The target was a STAS/SEC14 domain-containing protein from Bacteroidota, possibly a single domain of it: MITIAENAQYSLKVDISKNRAFLKINGFWRNKEDIPGYLHDWDEAIHKLTKDFTLLTDATDMTIHPGDVRDVHSKAQEKIINAGVKKVAELHSKSVASMQLDGVSSESGMPKKNFNNKEEALKWLDA

The starting design was a 64-residue minibinder: SLPPEEEAERLFNLAYRTVSVEKDFDRWVKYLEELTDVYEENGMDMKILFRLSQKLLRVYEKVR

The two are predicted to dock like this:
């Protein structure tokens, strides 16, 4: 497991042997200046991955985000899709953040499925 | 103890005032999280909560 970034707003890690990325999103991002390295960190993570990689997104502590941050999420998903992601499992606690991210993923076309259990999410990614 | 609908109204009004008047941008989010808990724990309509959340976000975006 390689740590690409770890801060108060997010963590991004890569397991090269599994060809898998792990993203955790924490709390409220006030604007895009809260996460100045986020898109660059995704470029770094993608560089260590190959086509058909999988992604686990832990959004269980995420709140809703303002529009300029929503745009950053859209840009990140575009990078992920262009890099050839195969499956994205997203963890939610039943929150409005889940509804917001569903909107972003619907627009981007990301191959995402929502889960409320990490073990089930990982099992689906391994299938 | 308040009925869930009255507690939700109280929390929304607190969140709204906190973001619009007090401009305490960390605290209004905490009130929104509490409001979310009330909705989820009582099986209240999450589509209504989403609309209220968008209203608060619009205020935040205007005043920040």
């Amino acid at each position: 497991m390689i740590t690409i970034a770890e801060n108060a707003q997010y963590s991004l890690k890569v397991d090269i042997s599994k060809n898998r990325a792990f993203l955790k999103i924490n709390g409220f991002w006030r604007n895009k200046e809260d996460i100045p390295g986020y898109l660059h960190d995704w470029d770094e993570a993608i560089h260590k991955l190959t086509k058909d990689f999988t992604l686990l997104t832990d959004a269980t502590d995420m709140t809703i985000h303002p529009g300029d941050v929503r745009d950053v999420h859209s840009k990140a998903q575009e990078k992920i899709i262009n890099a050839g992601v195969k499956k994205v499992a997203e963890l939610h606690s039943k929150s409005v953040a889940s509804m917001q991210l569903d909107g972003v993923s619907s627009e981007s076309g990301m191959p995402k499925k929502n889960f409320n259990n990490k073990e089930e999410a990982l099992k689906w990614l391994d299938a | 103890s308040l009925p869930p609908e009255e507690e939700a109204e109280r929390l929304f009004n607190l969140a709204y005032r906190t973001v619009s008047v007090e401009k305490d941008f960390d605290r209004w989010v905490k009130y929104l999280e509490e409001l979310t808990d009330v909705y989820e724990e009582n099986g209240m309509d999450m589509k209504i909560l989403f609309r209220l959340s968008q209203k608060l976000l619009r205020v935040y975006e205007k005043v920040r």

The site on the target comprised three stretches: loop residues F28, R30 and N31, the segment T63 to D68, and the region from S93 to Q100, where a helix presented V96 and M99. Helix 2 of the starting binder touched target F28, T63 and S95. Helix 3 lay across target V96, M99, I64 and P66 and reached R30, and binder R64, just beyond the helix, formed a salt bridge with target D68. All structures and outcomes here were computed rather than measured, so every statement about binding is a prediction.

## Trial 1: W28F

The mutation W28F, in binder helix 2, was predicted to strengthen binding and gave the new running best. The tryptophan had rested against the target's own F28, whereas the smaller phenylalanine made no lasting contact with the target. Elsewhere, binder S53 gained contact with target I64, and binder L57 lost target H65. The binder may have settled differently, but the contacts did not clearly explain the gain.

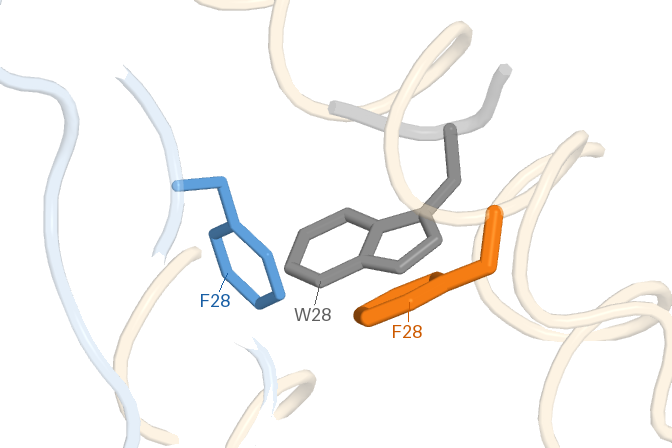
Binder W28F beside target F28, with the old side chain gray, the new one orange and the target's residues blue. Here and below, any dashes link polar atoms that lie close in one sampled model; the description keeps to bonds found in a majority of the models.

## Trial 2: E61H

With E61H, in helix 3, computed binding went down sharply, and the mutation was dropped. Binder E61 had lain against target P66 and hydrogen-bonded to the backbone of G67. The variant could not be placed reliably on the target. A carboxylate is a good acceptor for a backbone NH, a role that histidine may have been unable to fill here.

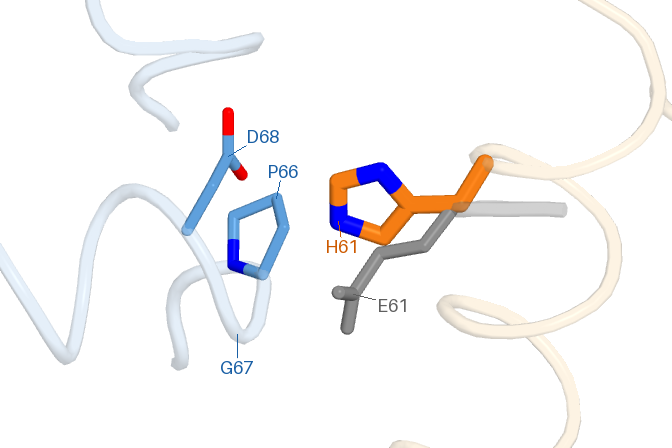
Binder E61H with target P66, G67 and D68.

## Trial 3: E61F

E61F was predicted to impair binding severely, so glutamate stayed. Again, no dependable model of the complex emerged. An aromatic ring can stack on a proline such as target P66, but phenylalanine has no polar group to offer G67, which suggested that nonpolar contact alone was insufficient at this position.

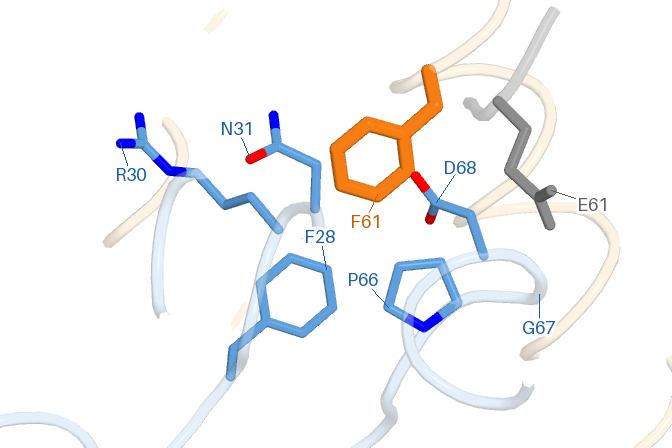
Binder E61F among target F28, R30, N31 and P66 to D68.

## Trial 4: V29F

The modelled interface deteriorated greatly with V29F, in helix 2, and the running best stood. Binder V29 had been in contact with target F28, while the variant's position on the target was uncertain. Both side chains are hydrophobic, so the size or shape of the ring was the likelier problem.

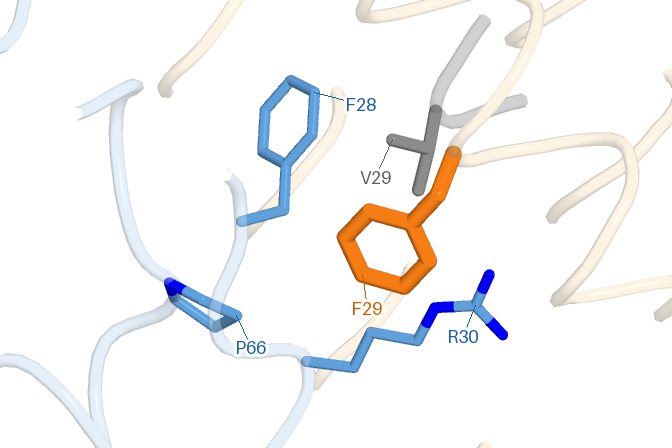
Binder V29F near target F28, R30 and P66.

## Trial 5: S53G and L57F

Together, the helix 3 mutations S53G and L57F were expected to hurt binding badly, and neither was kept. Binder S53 had touched target I64, and binder L57 had nestled among target F28, I64 and P66. No reliable bound arrangement was found for the variant. Glycine can destabilize a helix and phenylalanine might have crowded the leucine's space, but the two effects could not be separated.

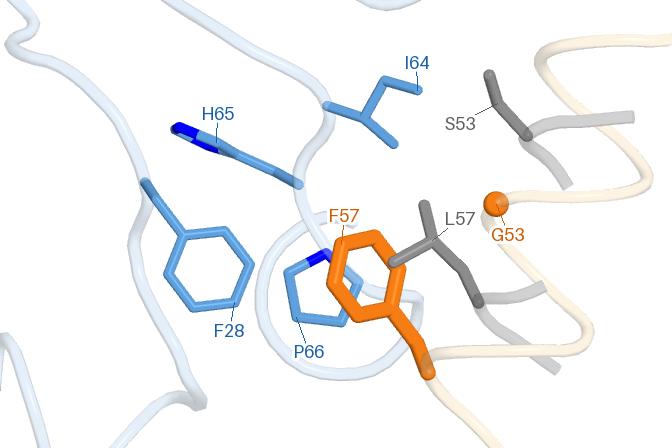
Binder S53G and L57F with target F28, I64, H65 and P66.

## Trial 6: E33V and L35F

The pair E33V and L35F, in helix 2, improved the modelled interface and was carried forward. Binder V33 lay against target T63 as the glutamate had, while position 35 had no consistent target contact before or after. Farther along the helix, binder T36 met target V96, binder D37 formed a salt bridge with target K94, and binder E40 added a hydrogen bond to target S95. Binder F50 lost its contact with V96. Helix 2 may have become better seated, although neither mutation could be credited alone.

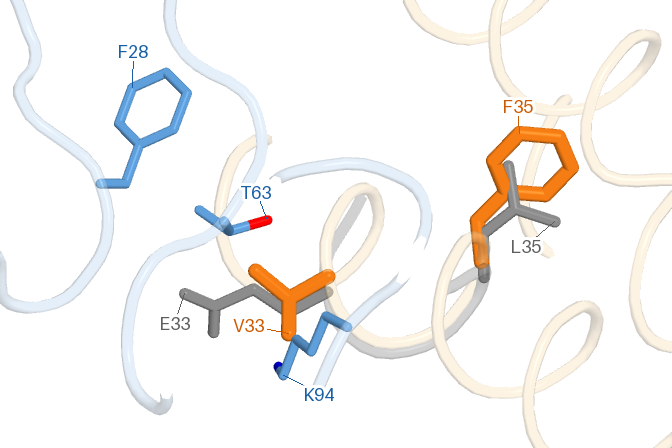
Binder E33V and L35F with target F28, T63 and K94.

## Trial 7: Y60E

Y60E, in helix 3, was predicted to weaken binding greatly and was discarded. Binder Y60 had contacted target F28, R30 and P66 and hydrogen-bonded to the R30 backbone. The variant had no well-defined placement. Glutamate offers neither a broad ring nor a hydroxyl donor, so it probably could not take over either role of the tyrosine.

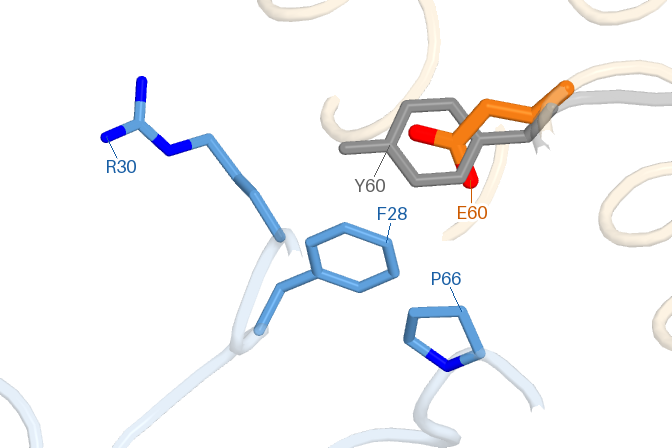
Binder Y60E, laid onto the earlier design's pose, with target F28, R30 and P66.

## Trial 8: F50I

Computed binding went down with F50I, in helix 3, and phenylalanine was retained. Its ring had reached target I64, M99 and Q100, whereas isoleucine touched V96 and M99. Binder S53 also lost target I64, while binder L32 shifted from target F28 to I64 and binder M46 gained M99. The shorter, branched side chain apparently could not bridge the target's I64 loop and M99 helix.

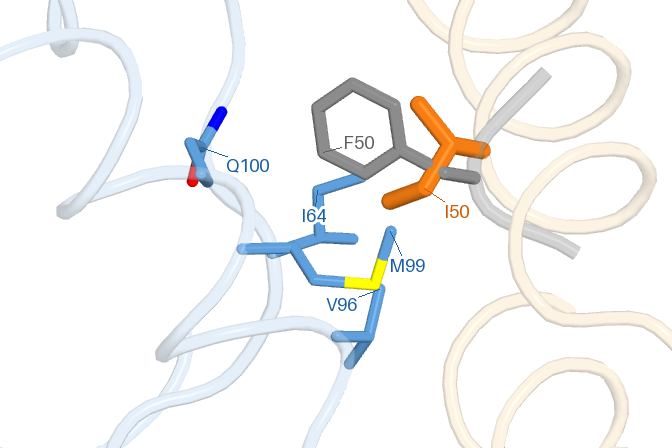
Binder F50I facing target I64, V96, M99 and Q100.

## Trial 9: L49A

L49A, in helix 3, was predicted to improve binding and joined the running best. The leucine had pressed against target V96, which the alanine only grazed. Binder F50 now regained V96, although binder M46 lost it and binder L32 lost target F28. Trimming one side chain may have let the neighbouring ring fit more fully against the target helix.

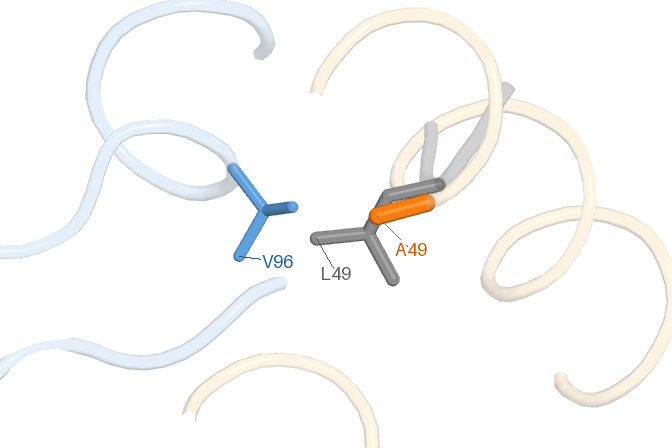
Binder L49A next to target V96.

## Trial 10: E40W

E40W, in helix 2, was expected to hurt binding and was not adopted. Binder E40 had lain along target K94 and S95, hydrogen-bonding to both the backbone and the side chain of the serine. Tryptophan kept only the K94 contact, and the salt bridge from binder D37 to K94 disappeared. A new contact between binder L32 and target I64 seemingly did not make up for these polar losses.

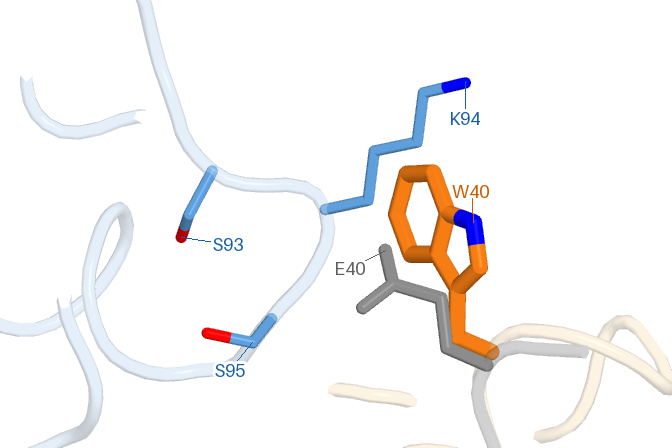
Binder E40W alongside target S93, K94 and S95.

## Trial 11: F50E and R64H

Combining F50E with R64H sent computed binding far down, leaving the running best unchanged. Binder F50 had covered target I64, V96, M99 and Q100. Binder R64 had bonded to the backbone of target R30, touched N31 and paired with D68. The new complex could not be modelled with confidence. A charge in a largely hydrophobic patch, the loss of arginine's reach and charge, or both could have been responsible.

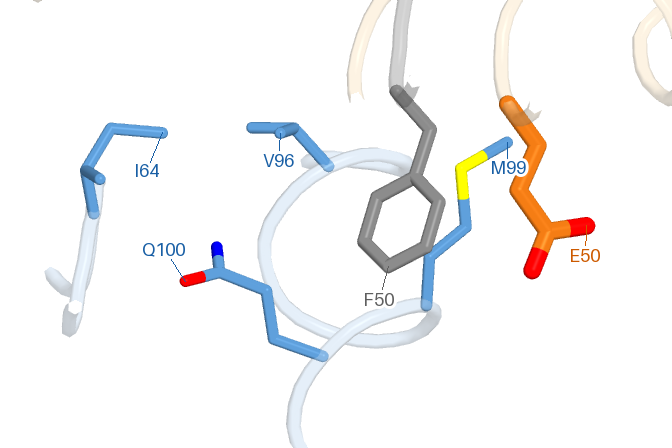
Binder F50E with target I64, V96, M99 and Q100.

## Trial 12: V29I and T36A

V29I and T36A left predicted binding about the same and were not carried forward. Binder I29 kept target F28 and added R30, binder A36 still touched target V96, and binder L32 regained target F28. Unless opposing effects cancelled, position 29 had room for a modest aliphatic extension, in contrast to the ring tried earlier.

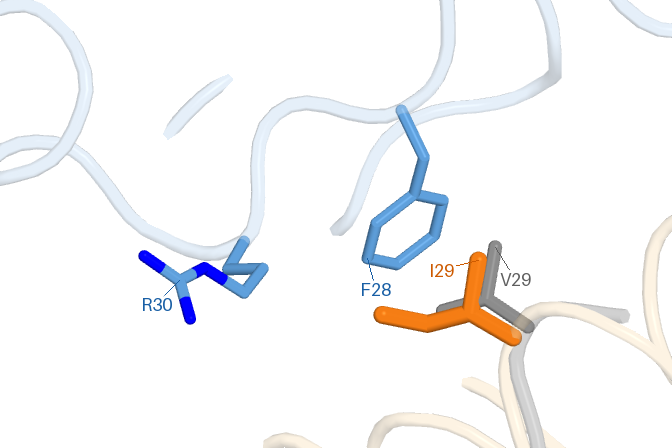
Binder V29I near target F28 and R30.

## Trial 13: L57V and E61I

The modelled interface deteriorated sharply with L57V and E61I, and both were set aside. Binder V57 retained target P66 but no longer reached F28 or I64. Binder I61 also touched P66, yet could not make glutamate's hydrogen bond to G67. Either loss might have outweighed the new contact of binder L32 with target I64 and the removal of a negative charge near target D68.

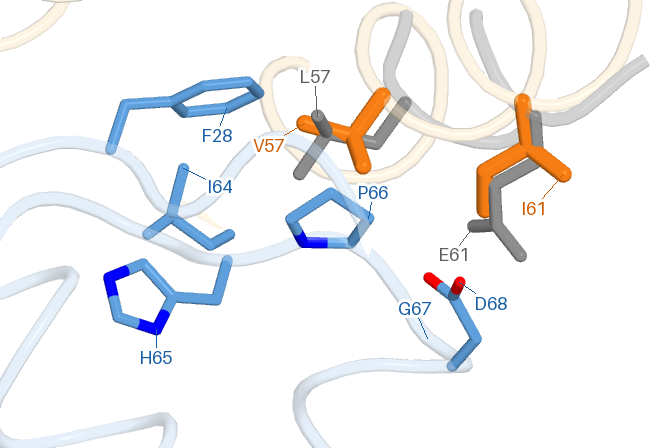
Binder L57V and E61I with target F28 and I64 to D68.

## Trial 14: Y31L

Y31L, in helix 2, made no appreciable difference to computed binding, and the running best kept tyrosine. Neither side chain engaged the target steadily, which fitted the outcome. New contacts from binder L32 to target I64 and from binder K47 to target M99 brought no evident benefit.

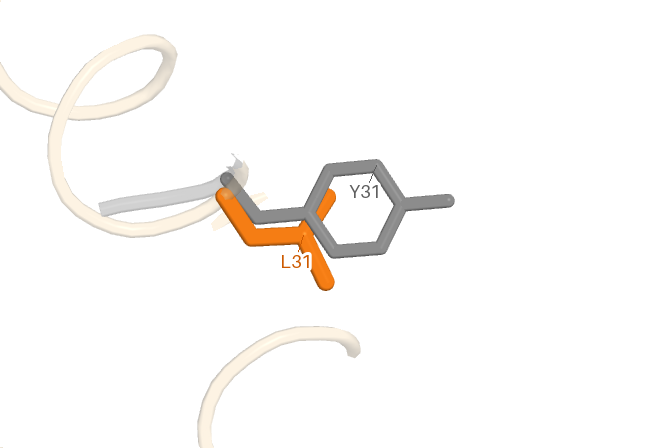
Binder Y31L, with no target residue close enough to be drawn.

## Trial 15: T36E

Predicted binding held roughly level with T36E, which was not kept. Glutamate lay against target V96, as threonine and alanine had. That contact probably depended on the part of the side chain nearest the binder backbone, which all three share.

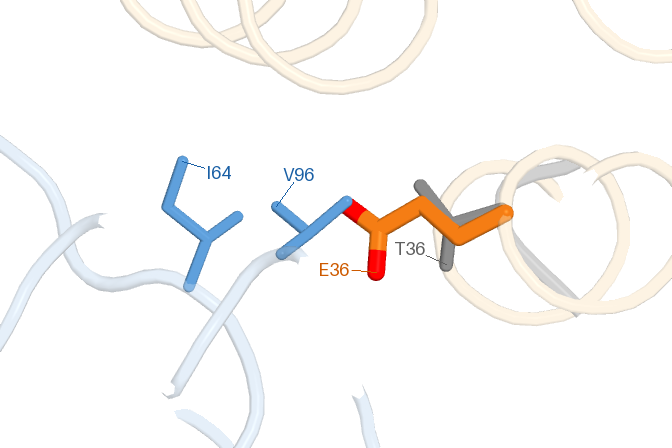
Binder T36E near target I64 and V96.

## Trial 16: F50W and E61D

F50W with E61D was predicted to impair binding greatly, so the running best remained. Binder W50 touched the same target residues as phenylalanine, while target I64 lost binder S53 and gained binder L32. Binder D61, one methylene shorter than glutamate, lost target P66 and the G67 hydrogen bond but stayed near the like charge of D68. The contacts pointed toward aspartate's short reach, though a cost from tryptophan's bulk could not be excluded.

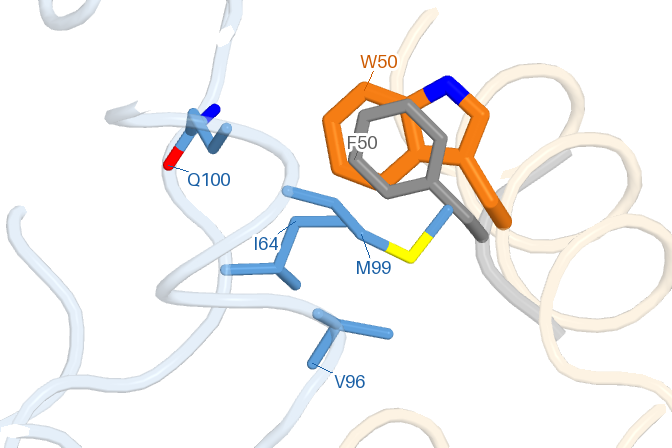
Binder F50W against target I64, V96, M99 and Q100.

## Trial 17: F50G and L57A

Computed binding fell steeply with F50G and L57A, and the pair was rejected. Between them, binder F50 and L57 had spanned the target from V96 and M99 through I64 to F28 and P66. The variant found no convincing position on the target, plausibly because helix 3 had lost much of its hydrophobic face. The glycine may also have loosened the helix.

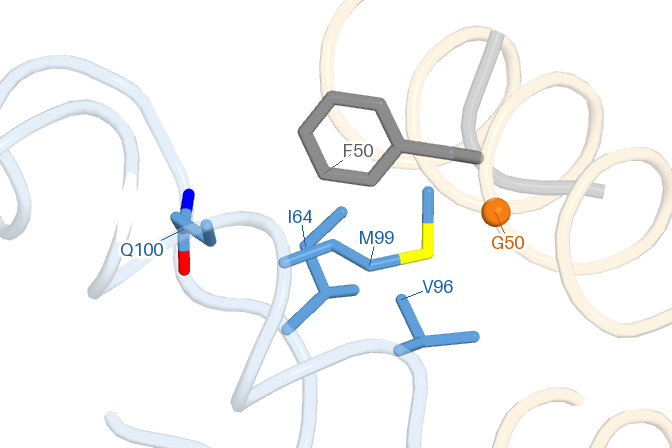
Binder F50G opposite target I64, V96, M99 and Q100.

## The resulting design

The best design overall came from trial 9 and carried W28F, E33V, L35F and L49A: SLPPEEEAERLFNLAYRTVSVEKDFDRFVKYLVEFTDVYEENGMDMKIAFRLSQKLLRVYEKVR

Its interface was modelled with confidence, and it was predicted to bind far better than the starting design.

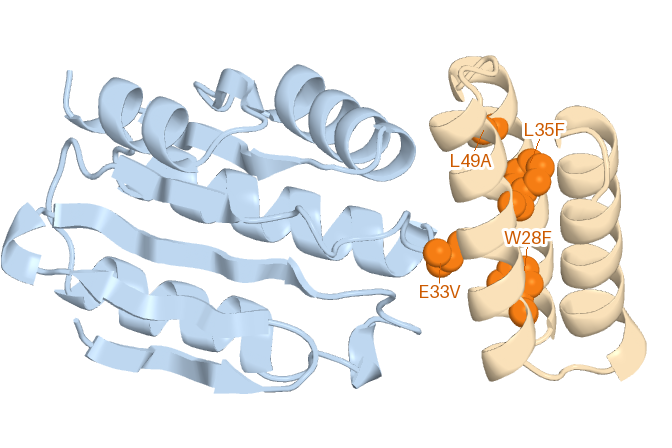
The whole final complex, with the target pale blue, the binder pale orange and the side chains that differ from the start as orange spheres.

Against this target, the predictions favored a hydrophobic face on binder helix 3: phenylalanine at 50 to span target I64, V96, M99 and Q100, leucine at 57 among target F28, I64 and P66, and tyrosine at 60 to combine ring contact with a bond to the target R30 backbone. They also favored polar side chains at both ends of that face. At one end, binder E61 reached the target G67 backbone and binder R64 paired with target D68. At the other, binder E40 bonded to target S95 and binder D37 paired with target K94. Support for L57 and R64 came only from contacts and double mutations, and D37 was never varied.

Around this core, the predictions preferred smaller side chains than the starting ones at binder positions 28 and 49, a compact aliphatic residue at 29, and V33 with F35 as a pair. Positions 31 and 36 tolerated the mutations tried. The mutations to avoid, as modelled, were those that placed a ring at 29 or 40, shrank F50, exchanged Y60 for an acid, or replaced the glutamate at 61.